Mutants of a nanobody against the Companilactobacillus death-on-curing protein

Target sequence: MKNMENKLEKLTYDQIVAIHLAINDSEEITFSEKRLQSNVEFLNQFDNLNVYLTHLFCTIICDDIFAKDNIQTAIVAMDFFLRRNGYCLDLANKEEHKTIMDLVKTIQDSRELKKTELNYIQSRLADCVHPYSD

Starting nanobody, numbered sequentially along the chain: QVQLVESGGGLVQAGGSLRLSCAASGSISGVLMMGWYRQAPGKQRELVAAILSDGRLYYADSVKGRFTLSRDNAKNTVYLQMNSLKPEDTAVYYCNVVALRSYWGQGTQVTVSS

Modelled complex:
Amino acid sequence: MKNMENKLEKLTYDQIVAIHLAINDSEEITFSEKRLQSNVEFLNQFDNLNVYLTHLFCTIICDDIFAKDNIQTAIVAMDFFLRRNGYCLDLANKEEHKTIMDLVKTIQDSRELKKTELNYIQSRLADCVHPYSD
Amino acid sequence: QVQLVESGGGLVQAGGSLRLSCAASGSISGVLMMGWYRQAPGKQRELVAAILSDGRLYYADSVKGRFTLSRDNAKNTVYLQMNSLKPEDTAVYYCNVVALRSYWGQGTQVTVSS
């Protein structure tokens, strides 16, 4: 084991903005800067990789931070975060992609995510996390 | 360690112009976005202008038509041309480069007097 104080590399406000801008093809890019800042601050409390990943995914989708492309932004944000920490998603894997999209539906169908739903989402996302390959 | 070096700020009268520049001290792999944020006292930092890795440009509504972001052929330097400056443009301007790591300059003060 490497070290006991390995600090989780979390996404910053500017990284989430950049990810969304990279995905969004629209000439008009609008989002709630206040809501995004609040969500980044909320996410900063989580120091476990799988817990952080789950909340990152859920908050971008649930809070409609961006006018559109929140789902794609959330998925790319997850992969970006994982890569900062030595992991990644396999976005070309058809079954894992379907797993993630089924989770999106679970999140969108819920008015408020309870602990049981969060634990389920966390477990399913963990199955899609891979070591970062060269 | 890569550092961002900013220059070009200062005091200018309303209607005037300033040109900010930002140079990286070395190579940054996997750049997703480069640009400028600003922060006025007591206000939140806001994105002003950015250029994406594919060349697309973003401008905040408050600066469209007045500010122009450009990148030189060396790829290590971005410029923000600020024309028709207004007192509300007064802020500290921060160069930002987004890759797997987030890079920030130390900030340069722009003050627009009426």
């Amino acid at each position: 084991m490497k070290n006991m104080e390995n600090k989780l590399e979390k996404l910053t406000y500017d990284q989430i903005v950049a990810i969304h801008l990279a995905i969004n093809d629209s000439e008009e890019i609008t989002f709630s800067e206040k809501r995004l800042q609040s969500n980044v601050e909320f996410l900063n409390q989580f120091d476990n990789l799988n817990v952080y990943l789950t909340h990152l995914f859920c908050t971008i989708i649930c809070d409609d931070i961006f006018a559109k492309d929140n789902i794609q932004t959330a998925i790319v944000a997850m992969d970006f975060f994982l890569r900062r920490n030595g992991y990644c998603l396999d976005l070309a894997n058809k079954e894992e992609h379907k797993t993630i999209m089924d989770l999106v539906k679970t999140i969108q169908d819920s008015r408020e995510l309870k602990k049981t739903e969060l634990n389920y989402i966390q477990s399913r996302l963990a199955d899609c996390v891979h070591p970062y390959s060269d | 360690q890569v550092q961002l070096v900013e220059s070009g700020g200062g005091l200018v009268q309303a209607g005037g112009s300033l040109r900010l520049s930002c140079a990286a001290s070395g190579s940054i792999s996997g750049v997703l976005m480069m640009g400028w944020y600003r922060q006025a006292p007591g206000k939140q930092r806001e994105l002003v202008a950015a250029i994406l890795s594919d060349g697309r440009l973003y401008y905040a509504d408050s600066v469209k038509g007045r500010f122009t972001l450009s990148r030189d052929n060396a790829k290590n330097t971005v410029y923000l041309q600020m024309n028709s400056l207004k007192p509300e443009d007064t802020a500290v301007y921060y160069c930002n480069v987004v890759a797997l790591r987030s890079y920030w300059g130390q900030g340069t003060q722009v003050t627009v007097s009426s």

All structures and effects on binding described here were computed, not measured.

The first mutant had asparagine in place of Arg101, a CDR3 residue that only grazed the target's Gln15 and Arg84. Predicted affinity was much higher, and the mutant became the incumbent, the design to beat. Asn101 made just as little contact, but the nanobody's Leu100 now packed against Arg84, while its Ala99 lost a backbone hydrogen bond to Gln15. Removing a positive charge near Arg84 may have relieved repulsion and let the loop settle.

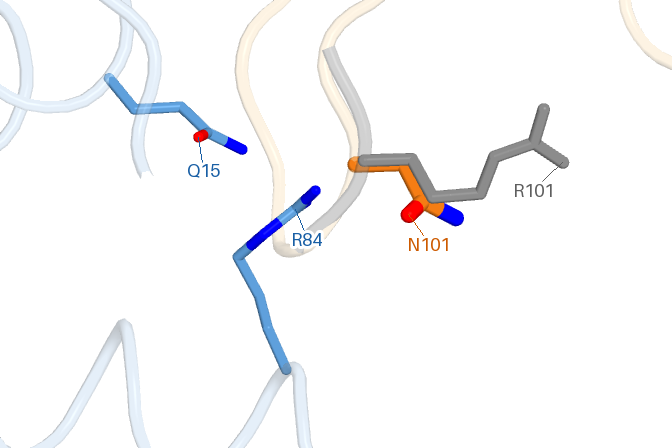
Asparagine in place of Arg101 near target Gln15 and Arg84, with the old side chain gray, the new one orange and target residues blue. Only one of the repeated predictions is pictured each time, with dashes for its possible hydrogen bonds; only those that persist from model to model count as bonds in the text.

The next mutant combined phenylalanine in place of Leu32 in CDR1 with leucine in place of Val98 in CDR3. Leu32 had packed against the target's Ala18, Ile19 and Ala22, and Val98 against Asp14, Gln15 and Ala18. The modelled interaction got far weaker, with no reliable bound structure. Both replacements added bulk against the same helix, so crowding was plausible, though neither could be blamed individually.

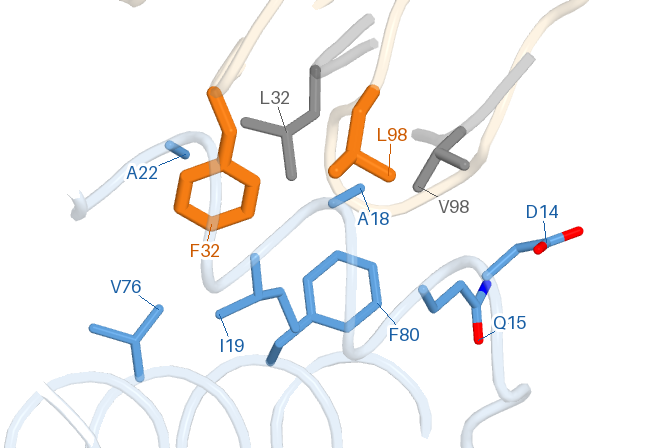
Phenylalanine in place of Leu32 and leucine in place of Val98, with target residues including Gln15, Ala18, Ile19 and Ala22.

Serine was tried in place of Arg56. This CDR2 arginine had hydrogen-bonded to the target backbone at Leu21, Ala22 and Asn24 and formed a salt bridge with Asp25. The mutant was predicted to bind much more weakly and could not be placed with confidence. Serine was probably too short to reach the backbone where the helix ends, and had no charge to offer Asp25.

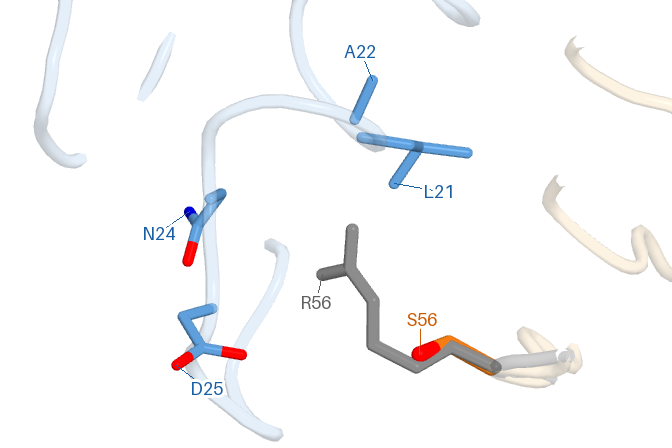
Serine in place of Arg56, laid onto the earlier design's pose, with target Leu21, Ala22, Asn24 and Asp25.

In CDR3, phenylalanine in place of Leu100 was paired with alanine in place of Ser102. Leu100 had packed against the target's Phe80, Arg83 and Arg84, with backbone hydrogen bonds to Gln15 and Arg84. Ser102 had hydrogen-bonded to Asp14 and rested against Gln15. Predicted affinity was far lower, and the binding geometry was uncertain. A poorly fitting ring, the missing hydroxyl, or both could have been responsible.

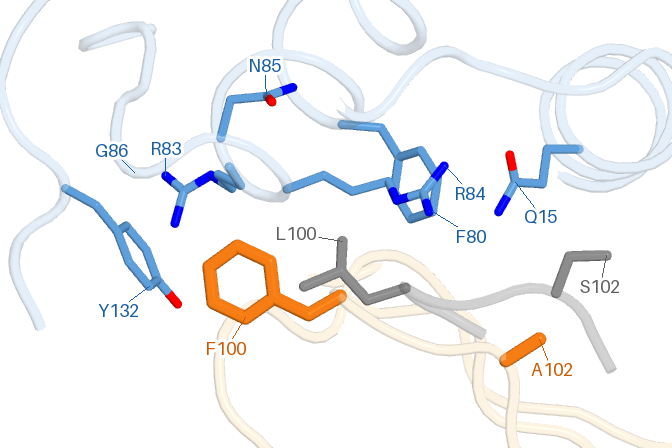
Phenylalanine in place of Leu100 and alanine in place of Ser102, with target residues including Gln15, Phe80, Arg83 and Arg84.

Alanine went in place of Arg56, the residue that engaged the target's Asp25 and the nearby backbone. This was predicted to diminish binding sharply, leaving no trustworthy complex. Together with the serine result, it suggested that the position needed arginine's reach and hydrogen-bond donors, which neither small side chain could supply.

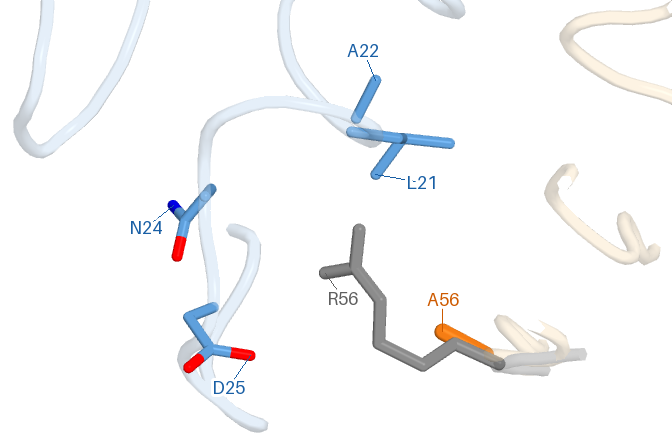
Alanine in place of Arg56, laid onto the earlier design's pose, with target Leu21, Ala22, Asn24 and Asp25.

Another mutant had tyrosine in place of Leu52, which lay against the target's Leu21 from CDR2. The modelled interaction became much weaker, and no dependable arrangement emerged. A broad, rigid ring may have been hard to accommodate beside the helix.

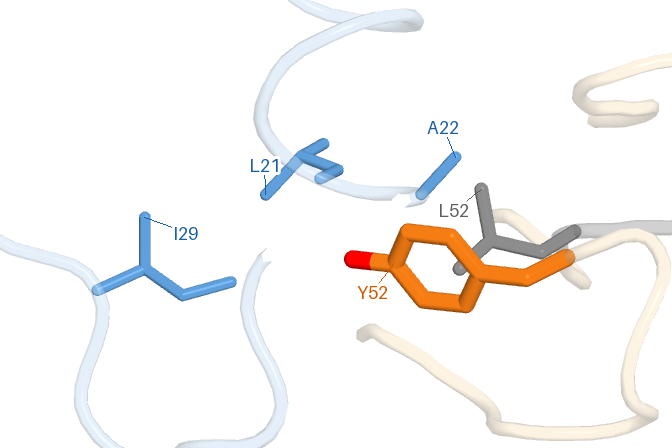
Tyrosine in place of Leu52, with target Leu21, Ala22 and Ile29.

Methionine in place of Leu52 was then combined with phenylalanine in place of Tyr59. Leu52 had touched the target's Leu21, whereas Tyr59 had no consistent contact. The pair was predicted to boost binding, and this mutant became the incumbent. Met52 packed against both Leu21 and Ala22, while Phe59 stayed clear of the target. A flexible, unbranched chain may have followed the helix better than leucine or tyrosine, but the replacements were not tested separately, so the gain belonged to the pair.

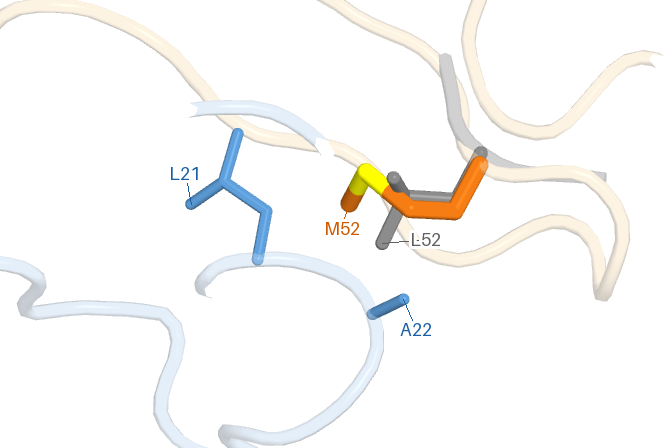
Methionine in place of Leu52, with target Leu21 and Ala22.

Tryptophan in place of Asn96 came together with methionine in place of Leu100, both in CDR3. Asn96 had hydrogen-bonded to and packed against the target's Asp14. Leu100 had lain on Phe80, its backbone bonded to Gln15 and Arg84. The mutant was predicted to bind far more weakly and had no well-defined position on the target. Tryptophan could have crowded Asp14, although a contribution from methionine could not be excluded.

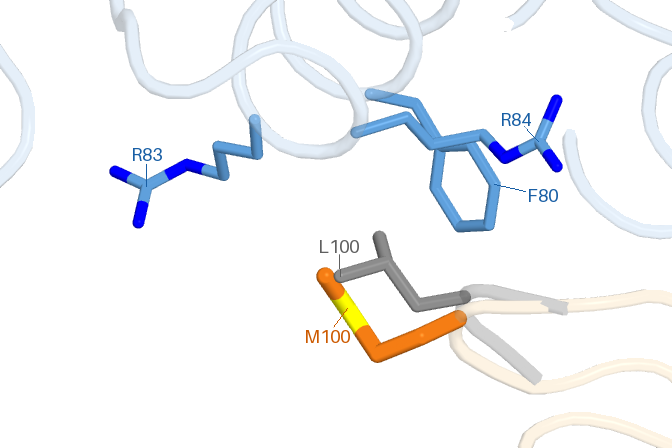
Methionine in place of Leu100, laid onto the earlier design's pose, with target Phe80, Arg83 and Arg84.

Arginine was tried in place of Asn96, a hydrogen-bond partner of the target's Asp14. Predicted affinity was much lower, and no convincing complex formed. Although arginine complements aspartate in charge, the site probably had room only for a short side chain, a reading also consistent with the tryptophan mutant.

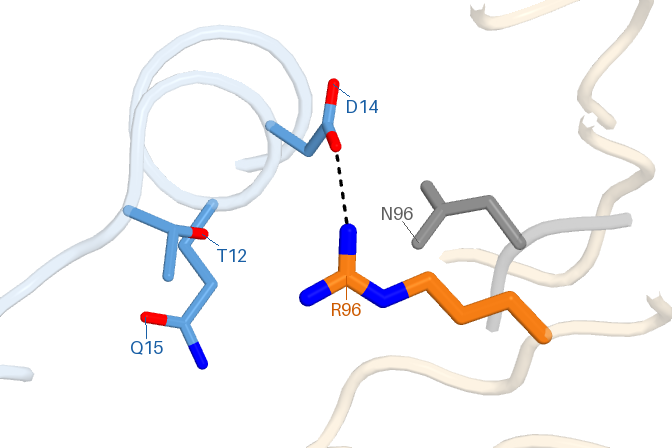
Arginine in place of Asn96, with target Thr12, Asp14 and Gln15.

Arginine also went in place of Ser102, which had bonded to the target's Asp14 and packed against Gln15. The replacement was predicted to diminish binding greatly, and the bound structure was unreliable. A small hydrogen-bonding group seemed to suit this spot, since arginine was much longer and the alanine in the earlier pair lacked the hydroxyl.

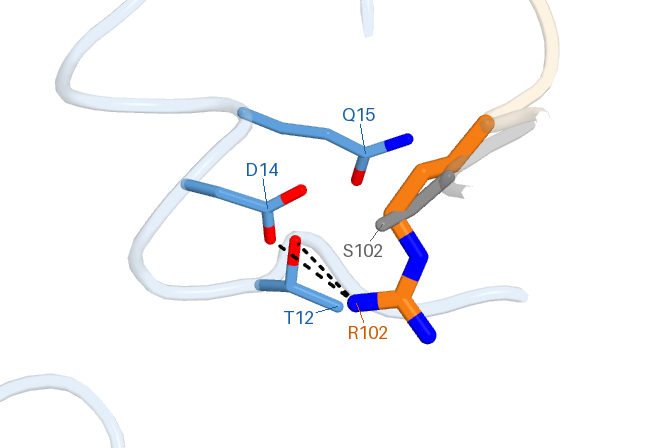
Arginine in place of Ser102, with target Thr12, Asp14 and Gln15.

The following mutant carried aspartate in place of Leu32, which had covered the target's Ala18, Ile19 and Ala22. It was predicted to bind much more weakly, with no secure placement. Burying a carboxylate against this nonpolar patch would likely cost its hydration without providing a partner. With the earlier phenylalanine pair, this hinted that both greasiness and size mattered.

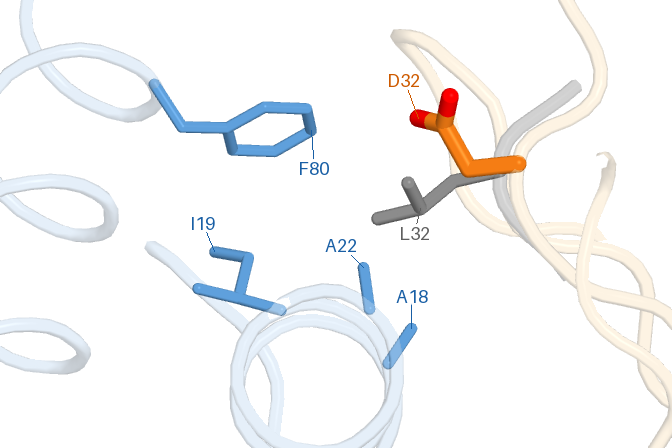
Aspartate in place of Leu32, with target Ala18, Ile19, Ala22 and Phe80.

Tryptophan was put in place of Leu100, which had packed on the target's Phe80 and made backbone hydrogen bonds to Gln15 and Arg84. The modelled interaction got far weaker. Trp100 kept those bonds but packed against Arg83 and Arg84 instead of Phe80, and the nanobody's Leu32 lost its contacts with Ala18, Ile19 and Ala22. The large ring may have levered CDR1 off the helix. Since the mutants containing phenylalanine or methionine here had also fared poorly, albeit with other replacements, leucine's particular shape may have mattered.

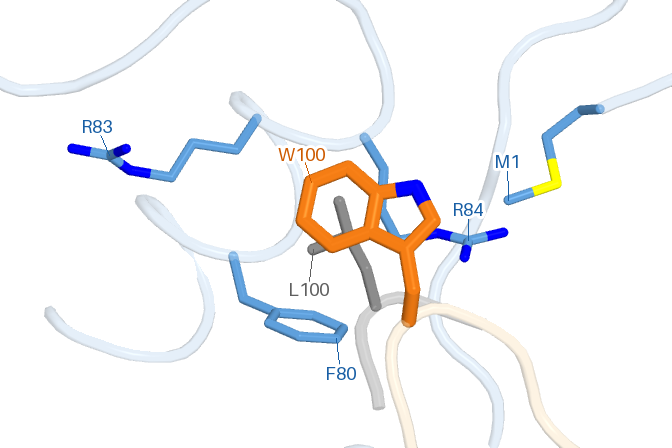
Tryptophan in place of Leu100, with target residues including Phe80, Arg83 and Arg84.

In CDR2, lysine went in place of Tyr58, whose ring had packed against the target's Leu21 and Ile29. Predicted affinity was higher, making this mutant the incumbent. Lys58 kept that packing, added Glu27, and hydrogen-bonded to the backbone of Leu21, Asn24 and Ser26, while the nanobody's Arg56 gave up its bond to Leu21. The nanobody's Phe59 now formed backbone-to-backbone hydrogen bonds with the target's Glu27 and Ile29, and framework Leu47 packed on Ile29. Lysine's amino group probably suited the exposed carbonyls at the helix end, and its slimmer chain may have let the acidic loop draw closer.

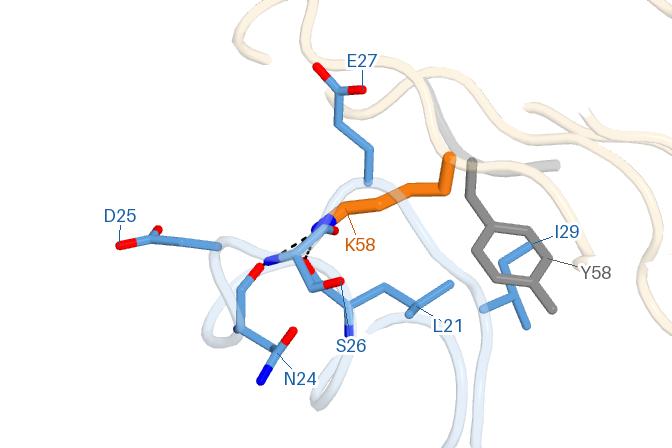
Lysine in place of Tyr58, with target Leu21, Asn24, Asp25, Ser26, Glu27 and Ile29.

Leucine was tried in place of Ala99, a CDR3 residue only lightly in touch with the target's Gln15 and Phe80. The mutant was predicted to bind far more weakly. Leu99 merely brushed Phe80, and the contacts did not explain so large a loss.

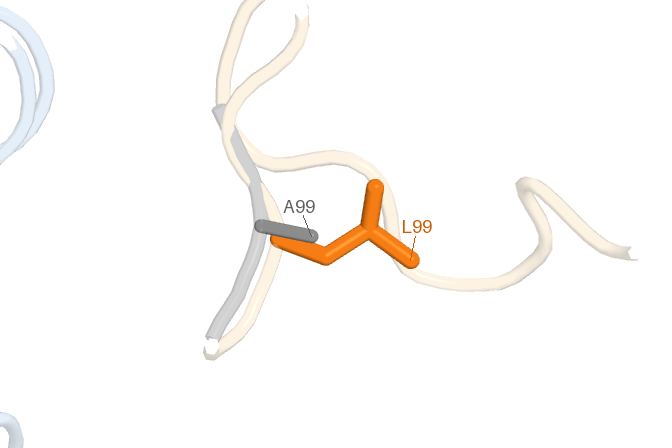
Leucine in place of Ala99, with no target residue close enough to be drawn.

Tryptophan went in place of Met33, which had packed on the target's Ala18 from CDR1. Predicted affinity was much lower. Trp33 still touched Ala18, and the nanobody's Lys64 gained a salt bridge with the target's Glu27, but framework Tyr37 lost its packing on the target's Tyr13. The added bulk may have shifted the nanobody along the helix.

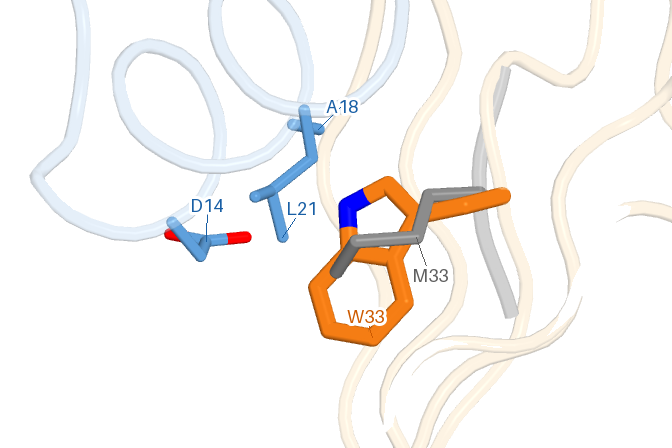
Tryptophan in place of Met33, with target Asp14, Ala18 and Leu21.

The best design overall carried Met52, Lys58, Phe59 and Asn101. It was predicted to bind much more tightly than the starting nanobody, with a confidently modelled interface.

Its sequence: QVQLVESGGGLVQAGGSLRLSCAASGSISGVLMMGWYRQAPGKQRELVAAIMSDGRLKFADSVKGRFTLSRDNAKNTVYLQMNSLKPEDTAVYYCNVVALNSYWGQGTQVTVSS

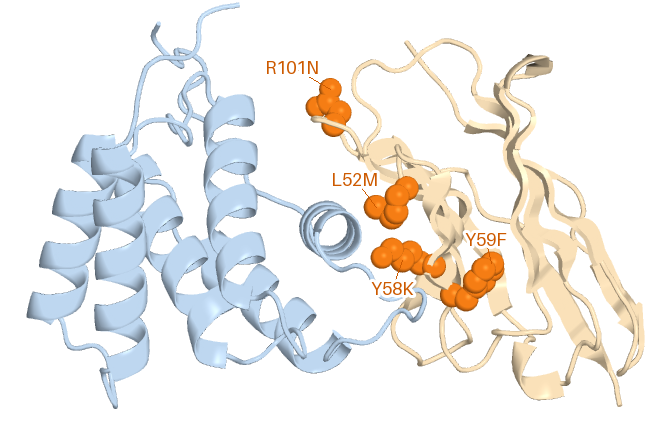
The whole final complex, with the target pale blue, the nanobody pale orange and side chains differing from the start as orange spheres.

Against this target, the predictions favored moderately sized nonpolar side chains along the helix running through Ala18 and Ala22, supplied by the nanobody's Leu32, Met33, Met52 and Val98, with Leu100 on the target's Phe80. The target's Asp14 was best served by short hydrogen-bonding residues, Asn96 and Ser102, alongside packing from framework Tyr37 and Trp104. At the helix end and the following loop, the predictions favored long, positive donors, Arg56 and Lys58, bonding to the target's backbone, with the nanobody's backbone at position 59 paired to that loop. Neutral asparagine was preferred over arginine at nanobody position 101, near the target's Arg84. The things to avoid in the nanobody were large rings at positions 33, 52 and 100, aspartate at 32, arginine at 96 or 102, leucine at 99, and a short side chain at 56.